# A nanobody against the ribonuclease VapC

The nanobody covered a patch of the bacterial ribonuclease VapC where a loop near the N terminus lay beside hydrophobic strand residues, with charged side chains around the rim. All structures and all changes in binding described here were computed, and none was checked by measurement.

Target sequence: MGRAVPGDPVGDLILVDTSAYFALVDKSDRHHSSAVAFIRSNIVLLATTDLTLVETLNLVRARLGHSHAVRLGRQLLNPALTTVLKVSDEDMAQGWRLFQRYLDKDFSFTDCTSFALMERLRITTAFAFDLHFHQYGRFTIVP

Starting nanobody: EVQLVESGGGVVQPGGSLRLSCVASRIISRLQLVAWYRQTPGNQRDWLATIFITGRTNYADSVKGRFTVSRDNAKNTVYLQMNSLRPEDTALYYCRDLTNDYWGQGTLVTVSS

The two are predicted to dock like this:
């Protein structure tokens, strides 16, 4: 049964973090090969959040340039290719509580809203290379 | 503004069937991840089923085998086929767009002899 929090079950969906998208786009990223290998073998549906989308496009634009950001944005903003979940008011409120609670962690507010959304929807798996998802300790981290 | 509209509720005898519909009012707000819930008076809304844009589905144990969720992407519509209805299925039924976090207004299903 493995349920972490009450909420709306979505089954076998994987939430993609900014670190995973960045690793996929930047061929020089230390995790690039691992990220590509995971995508090639994965059959589970992938989603991200609207806040993660914003963070990801801003990061890619800053680090890799406008053309990389536009190319990725075309994929992420196409609902036929990417499921983008809205961080709800409930997720925002819970994310704020999590942000305040973890004094000894370096969680961003975006991370906390992703944690809250995942718990609400009973998404148990994240595609991420960021240590913060491991540190939160409630999810399976892939690859 | 986006609205979800449920329809198809009504009165049915035990053992009967109904098909509920959930449609988004604006075509540009393509339904991606939609769930059905139900609520009896004095209780929280109970999750029943979820459907993805790809057609994948997930069901609560209480309705697995009796209820089937489906979608028609051309009509931007999600359906809940309810078979072998029981009096305890009497409730107000809602669809929810989980992607954008919108609720419909609900459609009443009454199962009584």
């Amino acid at each position: 049964m493995g349920r972490a929090v009450p909420g709306d079950p979505v089954g076998d969906l994987i939430l993609v973090d900014t670190s995973a998208y960045f690793a996929l786009v930047d061929k020089s990223d230390r995790h690039h090969s691992s990220a590509v290998a995971f995508i090639r073998s994965n059959i589970v549906l992938l989603a991200t959040t609207d806040l993660t989308l914003v963070e990801t496009l801003n990061l890619v634009r800053a680090r890799l340039g406008h053309s990389h950001a536009v190319r990725l944005g075309r994929q992420l903003l196409n609902p036929a290719l990417t499921t983008v979940l809205k961080v709800s008011d409930e997720d925002m409120a819970q994310g704020w509580r999590l942000f305040q609670r973890y004094l000894d962690k370096d969680f961003s507010f975006t991370d906390c809203t992703s944690f809250a959304l995942m718990e609400r929807l009973r998404i148990t798996t994240a595609f991420a290379f960021d240590l913060h998802f491991h540190q939160y300790g409630r999810f399976t981290i892939v690859p | 503004e986006v609205q979800l509209v449920e329809s198809g509720g009504g009165v049915v005898q035990p053992g009967g069937s109904l098909r509920l519909s959930c449609v988004a009012s604006r075509i540009i707000s393509r339904l991606q991840l939609v769930a059905w819930y139900r609520q009896t008076p004095g209780n929280q809304r109970d999750w029943l089923a979820t459907i993805f844009i790809t057609g994948r589905t997930n069901y609560a144990d209480s309705v697995k085998g009796r209820f089937t969720v489906s979608r028609d992407n051309a009509k931007n519509t999600v359906y809940l086929q309810m078979n072998s209805l029981r009096p305890e299925d009497t409730a107000l039924y809602y669809c929810r767009d989980l992607t954008n976090d919108y609720w419909g207004q609900g459609t009443l299903v009454t199962v009584s002899s």

Residues are numbered sequentially along each chain, without an antibody numbering scheme. Each trial was made from, and compared with, the best design so far, called the parent.

## CDR1, CDR2 and the target's loops

Trial 1 concerned binder Asn58 in CDR2, which grazed target Pro9, Val10 and Gly11. Introducing Asn58Gly gave a predicted decline in binding. The variant could not be placed reliably on the target, so its contacts offered no explanation, and the starting design remained the parent.

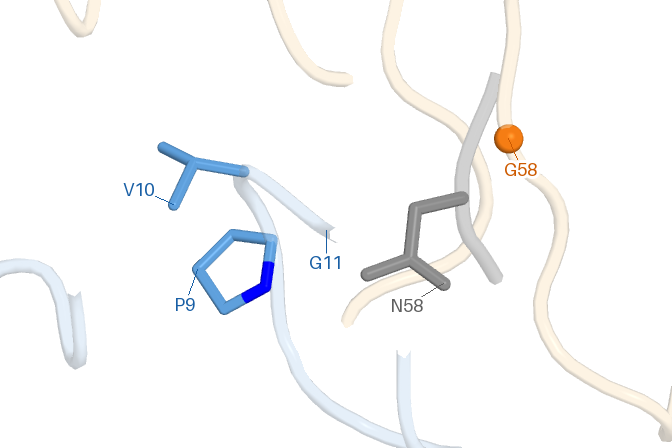
Asn58Gly beside target Pro9, Val10 and Gly11, with the old side chain in gray, the new one in orange and target residues in blue. Throughout, dashed lines are the polar contacts of just the one model drawn; only those that persist from model to model count as bonds in the text.

Trial 2 examined Gln32Asn in CDR1, where the glutamine rested against target Pro79. Predicted binding was essentially unaffected, and the parent was kept. The shorter amide only brushed target Pro79 and Thr83, suggesting that the glutamine's packing had contributed little.

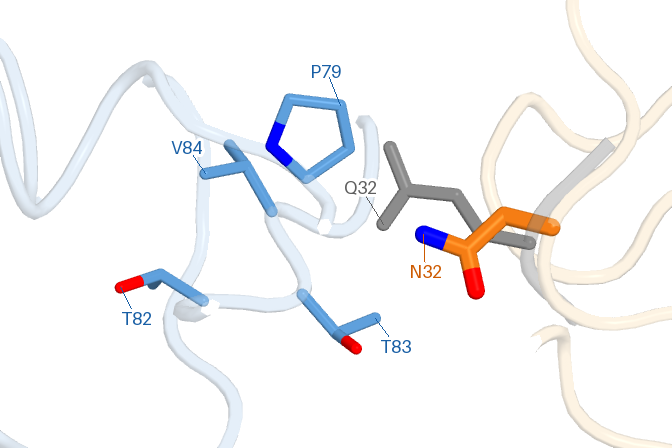
Gln32Asn with target Pro79, Thr82, Thr83 and Val84.

Trial 3 combined Gln32Tyr/Arg56Lys/Asn100Asp. In the parent, Gln32 lay against target Pro79, Arg56 formed a salt bridge with target Asp12, and Asn100 skimmed target Lys86. Benchmarked against it, the variant ranked far lower for predicted binding and was dropped. No dependable pose emerged, and the loss could not be assigned to any one replacement.

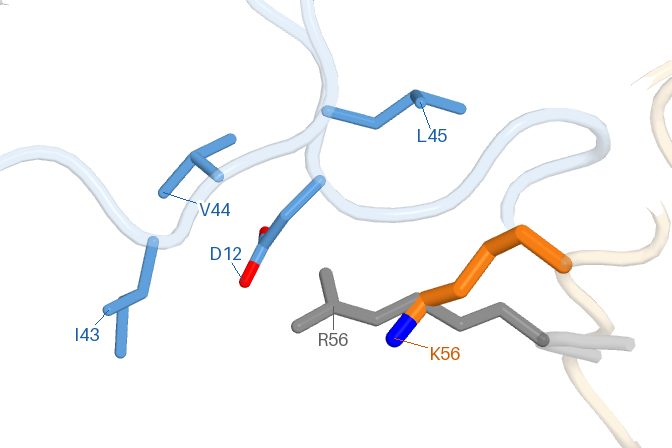
Arg56Lys with target Asp12, Ile43, Val44 and Leu45.

Trial 4 made Arg30Leu/Arg56Met/Leu98Asn. Binder Arg30 had no steady partner, Arg56 paired with target Asp12, and Leu98 lightly touched target Val10, Leu85 and Leu121. The prediction flagged this variant as probably looser than the parent, and it was set aside. Its placement was uncertain. Methionine could not have kept the salt bridge, but its effect was not separated from the others.

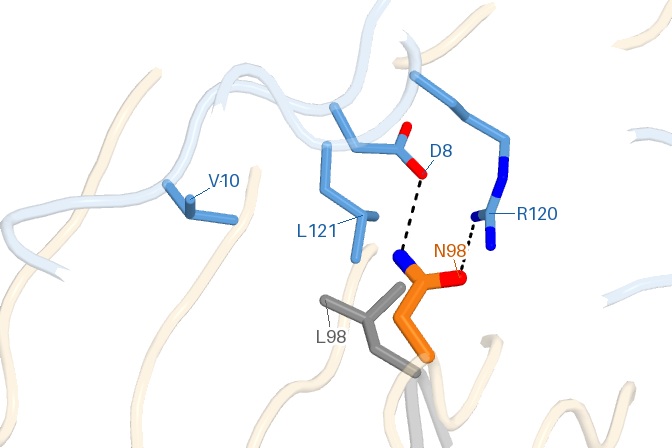
Leu98Asn with target Asp8, Val10, Arg120 and Leu121.

Trial 5 returned to binder Asn58, at the edge of target Pro9, Val10 and Gly11. Introducing Asn58Glu brought a decline in computed binding, so the parent stood. There was no trustworthy pose to inspect, although an added negative charge may have been unwelcome beside a target loop carrying Asp8 and Asp12.

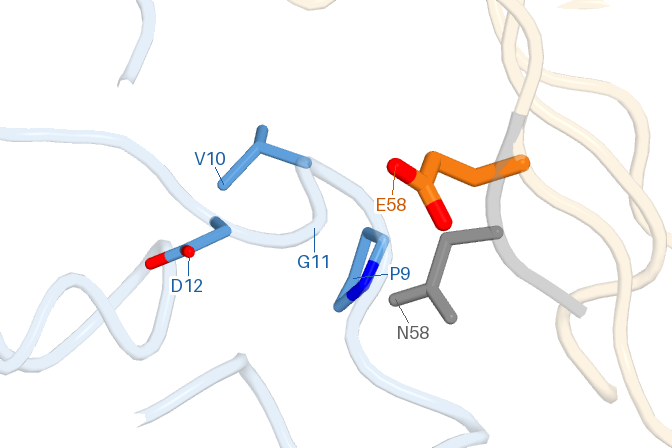
Asn58Glu with target Pro9, Val10, Gly11 and Asp12.

Trial 6 examined Gln32Lys/Phe52Ile/Arg56Ser. Binder Gln32 had leaned on target Pro79, Phe52 had covered target Val10, Leu13 and Leu45, and Arg56 had paired with target Asp12. Predicted binding was enhanced, and the variant became the parent.

In a shifted pose, Lys32 hydrogen-bonded to the backbone of target Pro79 and lay against Thr83. Ile52 only grazed target Asp12 and Leu45, while Ser56 sat against Asp12 and hydrogen-bonded to it. Binder Thr99 and Asp101 gained packing with target Leu85 and Lys86, respectively, and binder Leu33 left target Val10. Smaller CDR2 side chains may have let the nanobody settle differently, but this trial alone could not apportion the credit.

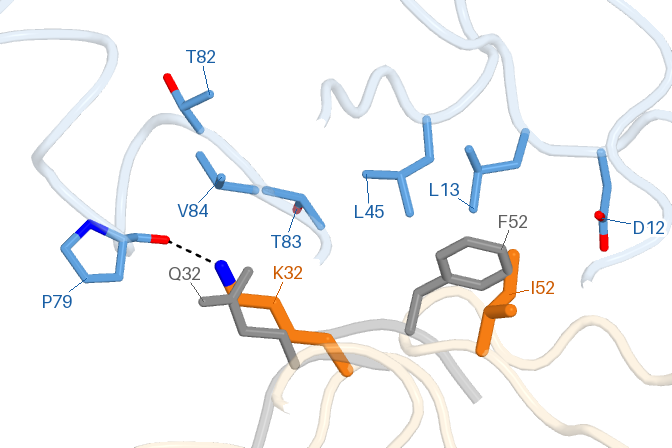
Gln32Lys and Phe52Ile with target Asp12, Leu13, Leu45, Pro79 and Thr83.

Trial 7 made the reversion Lys32Gln, at the lysine that engaged the target's Pro79 backbone and Thr83. Set against the new parent, the variant ranked far lower for predicted binding. The pose moved, glutamine made only faint contact with those residues, and binder Asp101 lost its packing with target Lys86. Lys32 therefore mattered in this background and was retained, probably because its long chain could cross Thr83 and bring a charged donor to the backbone carbonyl.

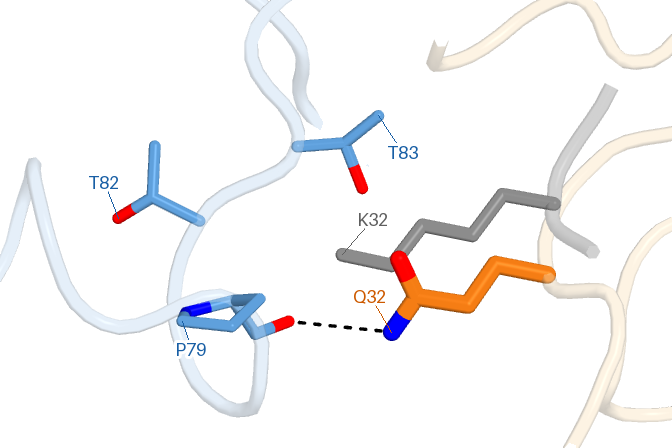
Lys32Gln with target Pro79, Thr82 and Thr83.

## The hydrophobic patch and its charged rim

Trial 8 combined Thr54Asn/Tyr59Ile/Arg96Tyr. Binder Thr54 and Tyr59 brushed target Leu45 and Val5, respectively, while Arg96 formed a salt bridge with target Glu90 close to the like charge of target Arg120. The variant was flagged as probably far looser in the prediction and was discarded. It had no reliable pose. Losing the salt bridge was a plausible cause, though the other replacements could have contributed.

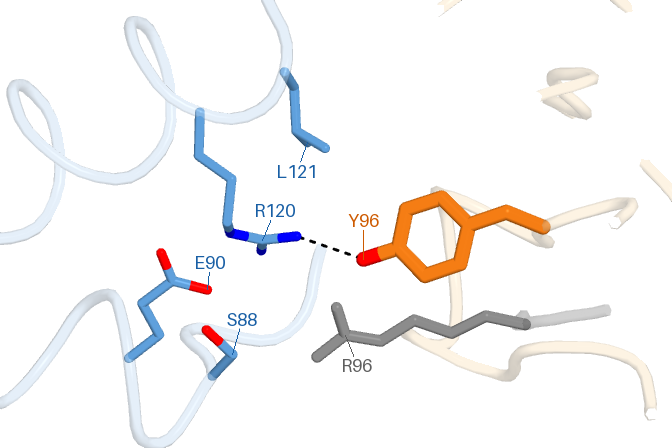
Arg96Tyr with target Ser88, Glu90, Arg120 and Leu121.

Trial 9 addressed binder Ile52, in light contact with target Asp12 and Leu45. Introducing Ile52Thr produced a predicted decline in binding, and isoleucine stayed. The pose shifted, leaving threonine just touching target Val10 and Leu45. A smaller, more polar side chain probably suited these aliphatic neighbours less well.

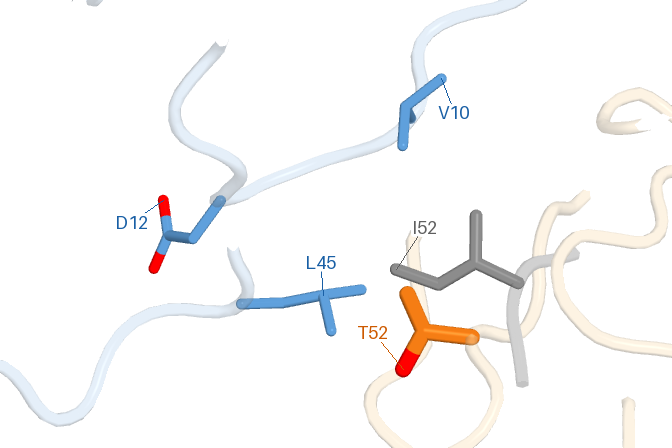
Ile52Thr with target Val10, Asp12 and Leu45.

Trial 10 examined Asp101Gln in CDR3, where the aspartate sat against target Lys86 and Ser88. Computed binding was greatly diminished, and the parent was kept. The complex could not be modelled with confidence, but removing a negative charge beside the target lysine may have cost a useful attraction.

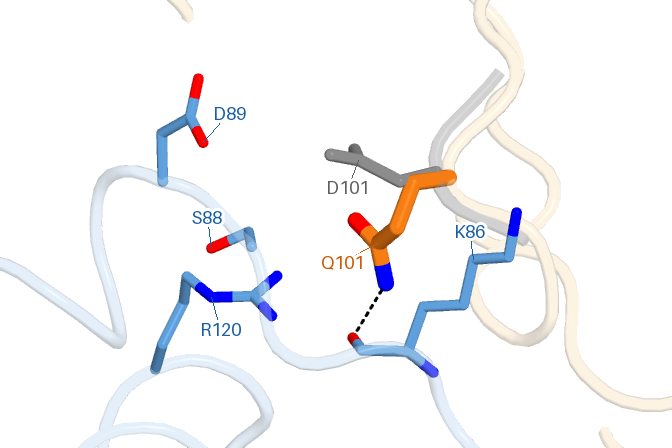
Asp101Gln with target Lys86, Ser88, Asp89 and Arg120.

Trial 11 made Leu33Pro in CDR1, replacing a leucine nestled against target Leu13 and Leu85. Benchmarked against the parent, the variant ranked far lower for predicted binding and was dropped. No convincing pose was found. Proline would have offered less hydrophobic reach and might also have distorted the backbone next to binder Lys32.

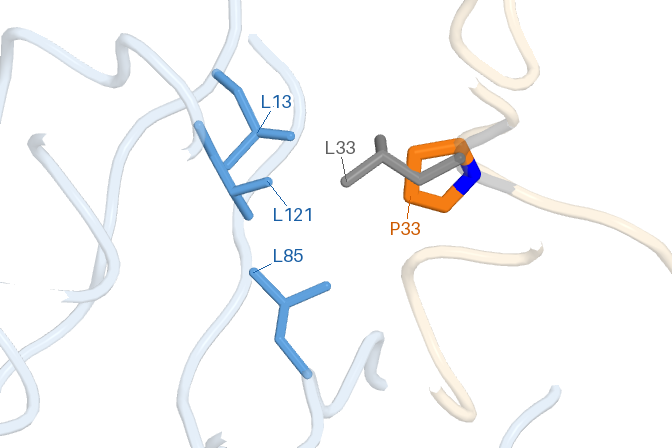
Leu33Pro laid onto the parent's pose, with target Leu13, Leu85 and Leu121.

Trial 12 made Asp101Arg, again replacing the aspartate beside target Lys86 and Ser88. The prediction flagged it as probably much looser than the parent, which was retained. Its position on the target was unresolved. Neutralizing and reversing the charge had now both scored poorly, consistent with a preference for a short acidic residue here.

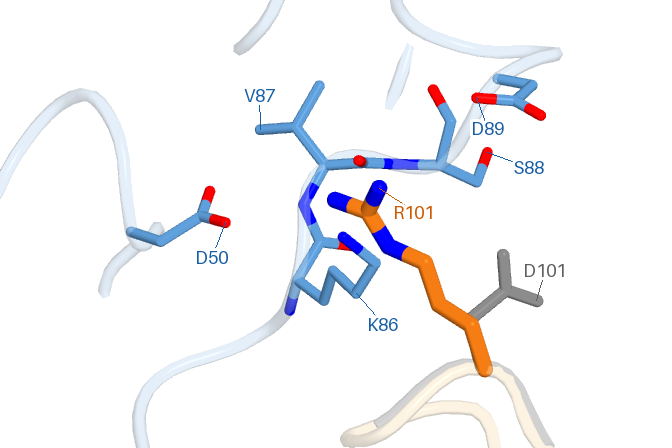
Asp101Arg laid onto the parent's pose, with target Asp50, Lys86, Val87, Ser88 and Asp89.

Trial 13 revisited binder Ile52 and its glancing contact with target Asp12 and Leu45. Introducing Ile52Lys led to a decline in predicted binding, and it was not carried forward. Lysine hydrogen-bonded to the backbone of target Val10 and Asp12 and lay along Val10 and Leu45, while binder Trp47 gained contact with target Gly7. However, the shifted pose lost binder Arg96's salt bridge to target Glu90, along with the packing of binder Leu98 and Asp101 against target Leu121 and Lys86. The local gains apparently did not repay the losses in CDR3.

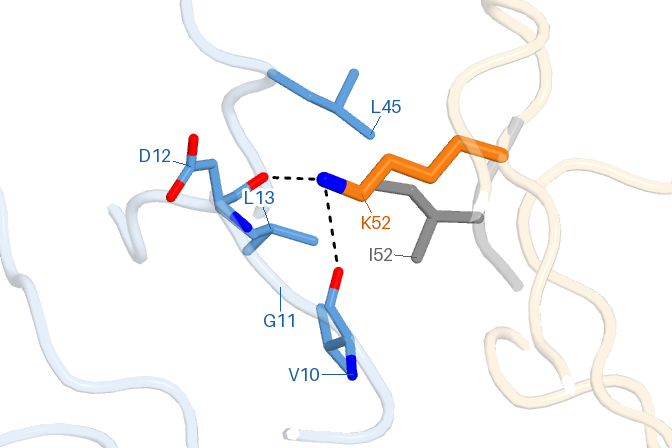
Ile52Lys with target Val10, Gly11, Asp12, Leu13 and Leu45.

Trial 14 examined Thr99Pro in CDR3. The threonine rested on target Leu85 and shared a backbone-to-backbone hydrogen bond with target Lys86. Predicted binding was sharply diminished, leaving the parent unchanged. No secure pose was obtained, but proline lacks an amide hydrogen and restricts the backbone, so it may have disrupted pairing with the target strand.

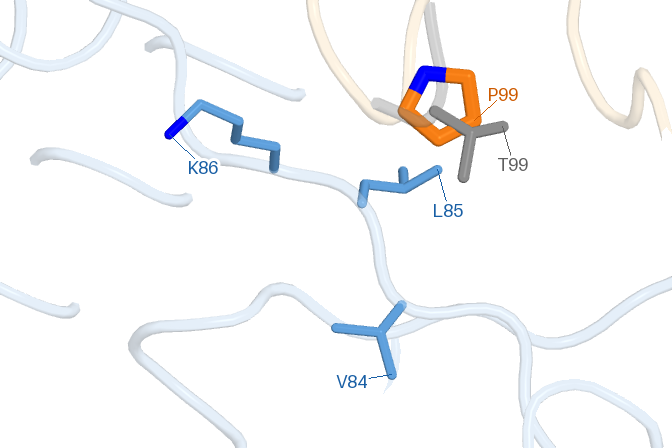
Thr99Pro laid onto the parent's pose, with target Val84, Leu85 and Lys86.

Trial 15 made Ile52Arg at the isoleucine that skimmed target Asp12 and Leu45. Compared with the parent, the variant ranked lower for computed binding and was set aside. The pose moved, and arginine only brushed target Val10 and Asp12, forming no salt bridge. Together with threonine and lysine, this suggested that the site preferred a nonpolar side chain despite the nearby acid.

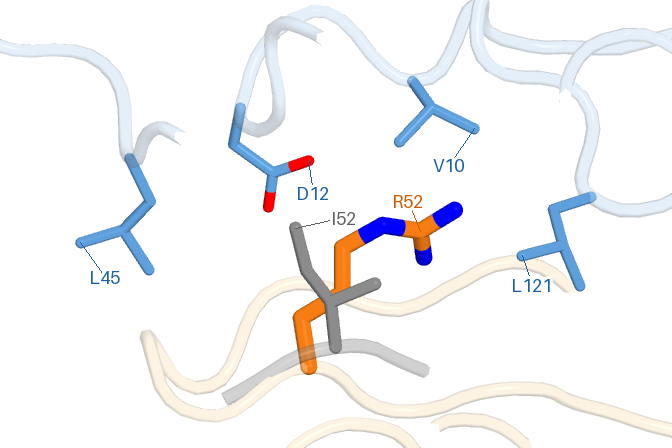
Ile52Arg with target Val10, Asp12, Leu45 and Leu121.

## The N-terminal loop and the neighbouring helix

Trial 16 applied Asn58Gly to the current parent, in which the asparagine lightly touched target Gly7 and Arg122. The prediction flagged it as probably far tighter, and it became the parent.

Gly58 itself only grazed target Asp8, but the pose shifted. The backbone of binder Tyr59 now hydrogen-bonded with target Asp8, including its main chain, and the backbone of binder Asp61 paired with that of target Pro6. Removing the side chain probably let the main chains approach each other. The same replacement had lowered predicted binding in trial 1, so its benefit appeared to depend on the replacements and altered pose inherited from trial 6.

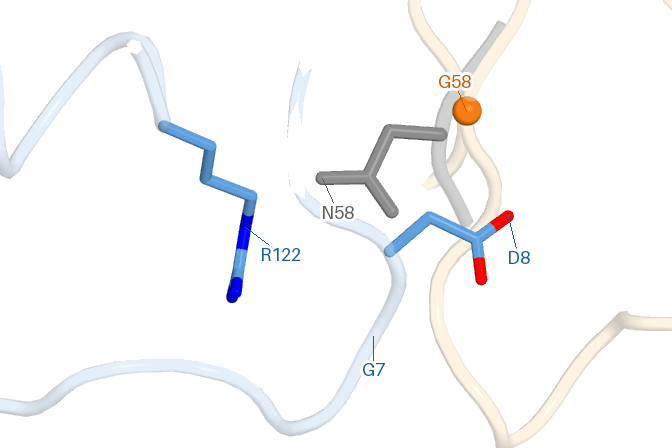
Asn58Gly with target Gly7, Asp8 and Arg122.

Trial 17 concerned binder Leu98 in CDR3, which lay against target Leu121. Introducing Leu98Asn gave a predicted improvement in binding, and it was kept. Asparagine preserved the Leu121 contact and added a hydrogen bond to target Arg120, while binder Trp47 settled against target Gly7. An amide of similar size to leucine seemed to suit this partly polar helix end. In trial 4, the same replacement had come with other changes and on a different parent, so that result had said little about it.

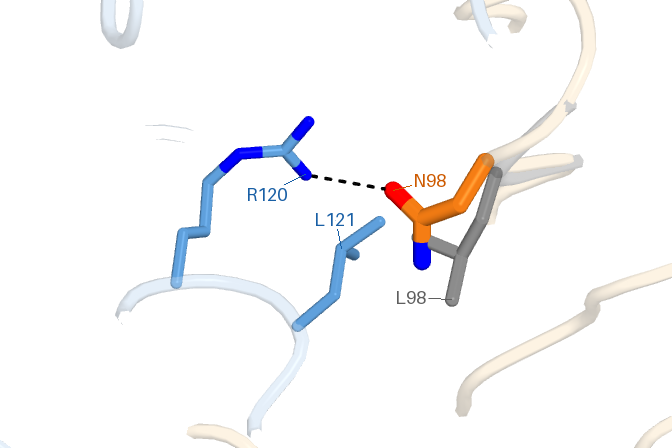
Leu98Asn with target Arg120 and Leu121.

## The whole interface

The best design overall came from trial 17 and carried Gln32Lys/Phe52Ile/Arg56Ser/Asn58Gly/Leu98Asn. It ranked far above the start for predicted binding, and its interface was modelled with confidence.

Final nanobody: EVQLVESGGGVVQPGGSLRLSCVASRIISRLKLVAWYRQTPGNQRDWLATIIITGSTGYADSVKGRFTVSRDNAKNTVYLQMNSLRPEDTALYYCRDNTNDYWGQGTLVTVSS

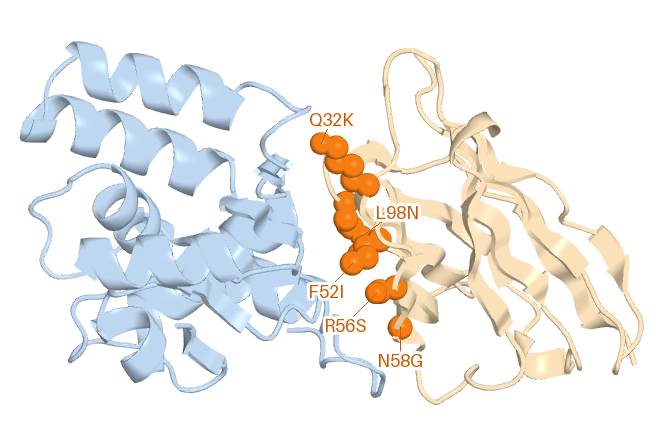
The final complex, with the target in pale blue, the binder in pale orange and the side chains that differ from the start as orange spheres.

The predictions favored a binder that paired its backbone with the target's, through binder Thr99 at target Lys86 and through binder Tyr59 and Asp61 at target Asp8 and Pro6. The loop pairing came with glycine at binder position 58, which helped only in the background containing Lys32, Ile52 and Ser56. On the hydrophobic patch, they favored aliphatic side chains, with binder Leu33 against target Leu85 and binder Ile52 against target Val10.

Around the rim, the preferred binder residues were a long, charged donor at 32 for the target's Pro79 backbone, an asparagine at 98 for target Arg120, and an aspartate at 101 beside target Lys86 and Ser88. Binder Ser56 and Arg96 supplied partners for target Asp12 and Glu90, although neither position was tested alone.

The predictions argued against proline at binder positions 33 and 99, polar or basic residues at 52, returning Lys32 to glutamine, and giving up the acid at 101. They also disfavored new CDR2 contacts that came at the expense of CDR3's hold on the target.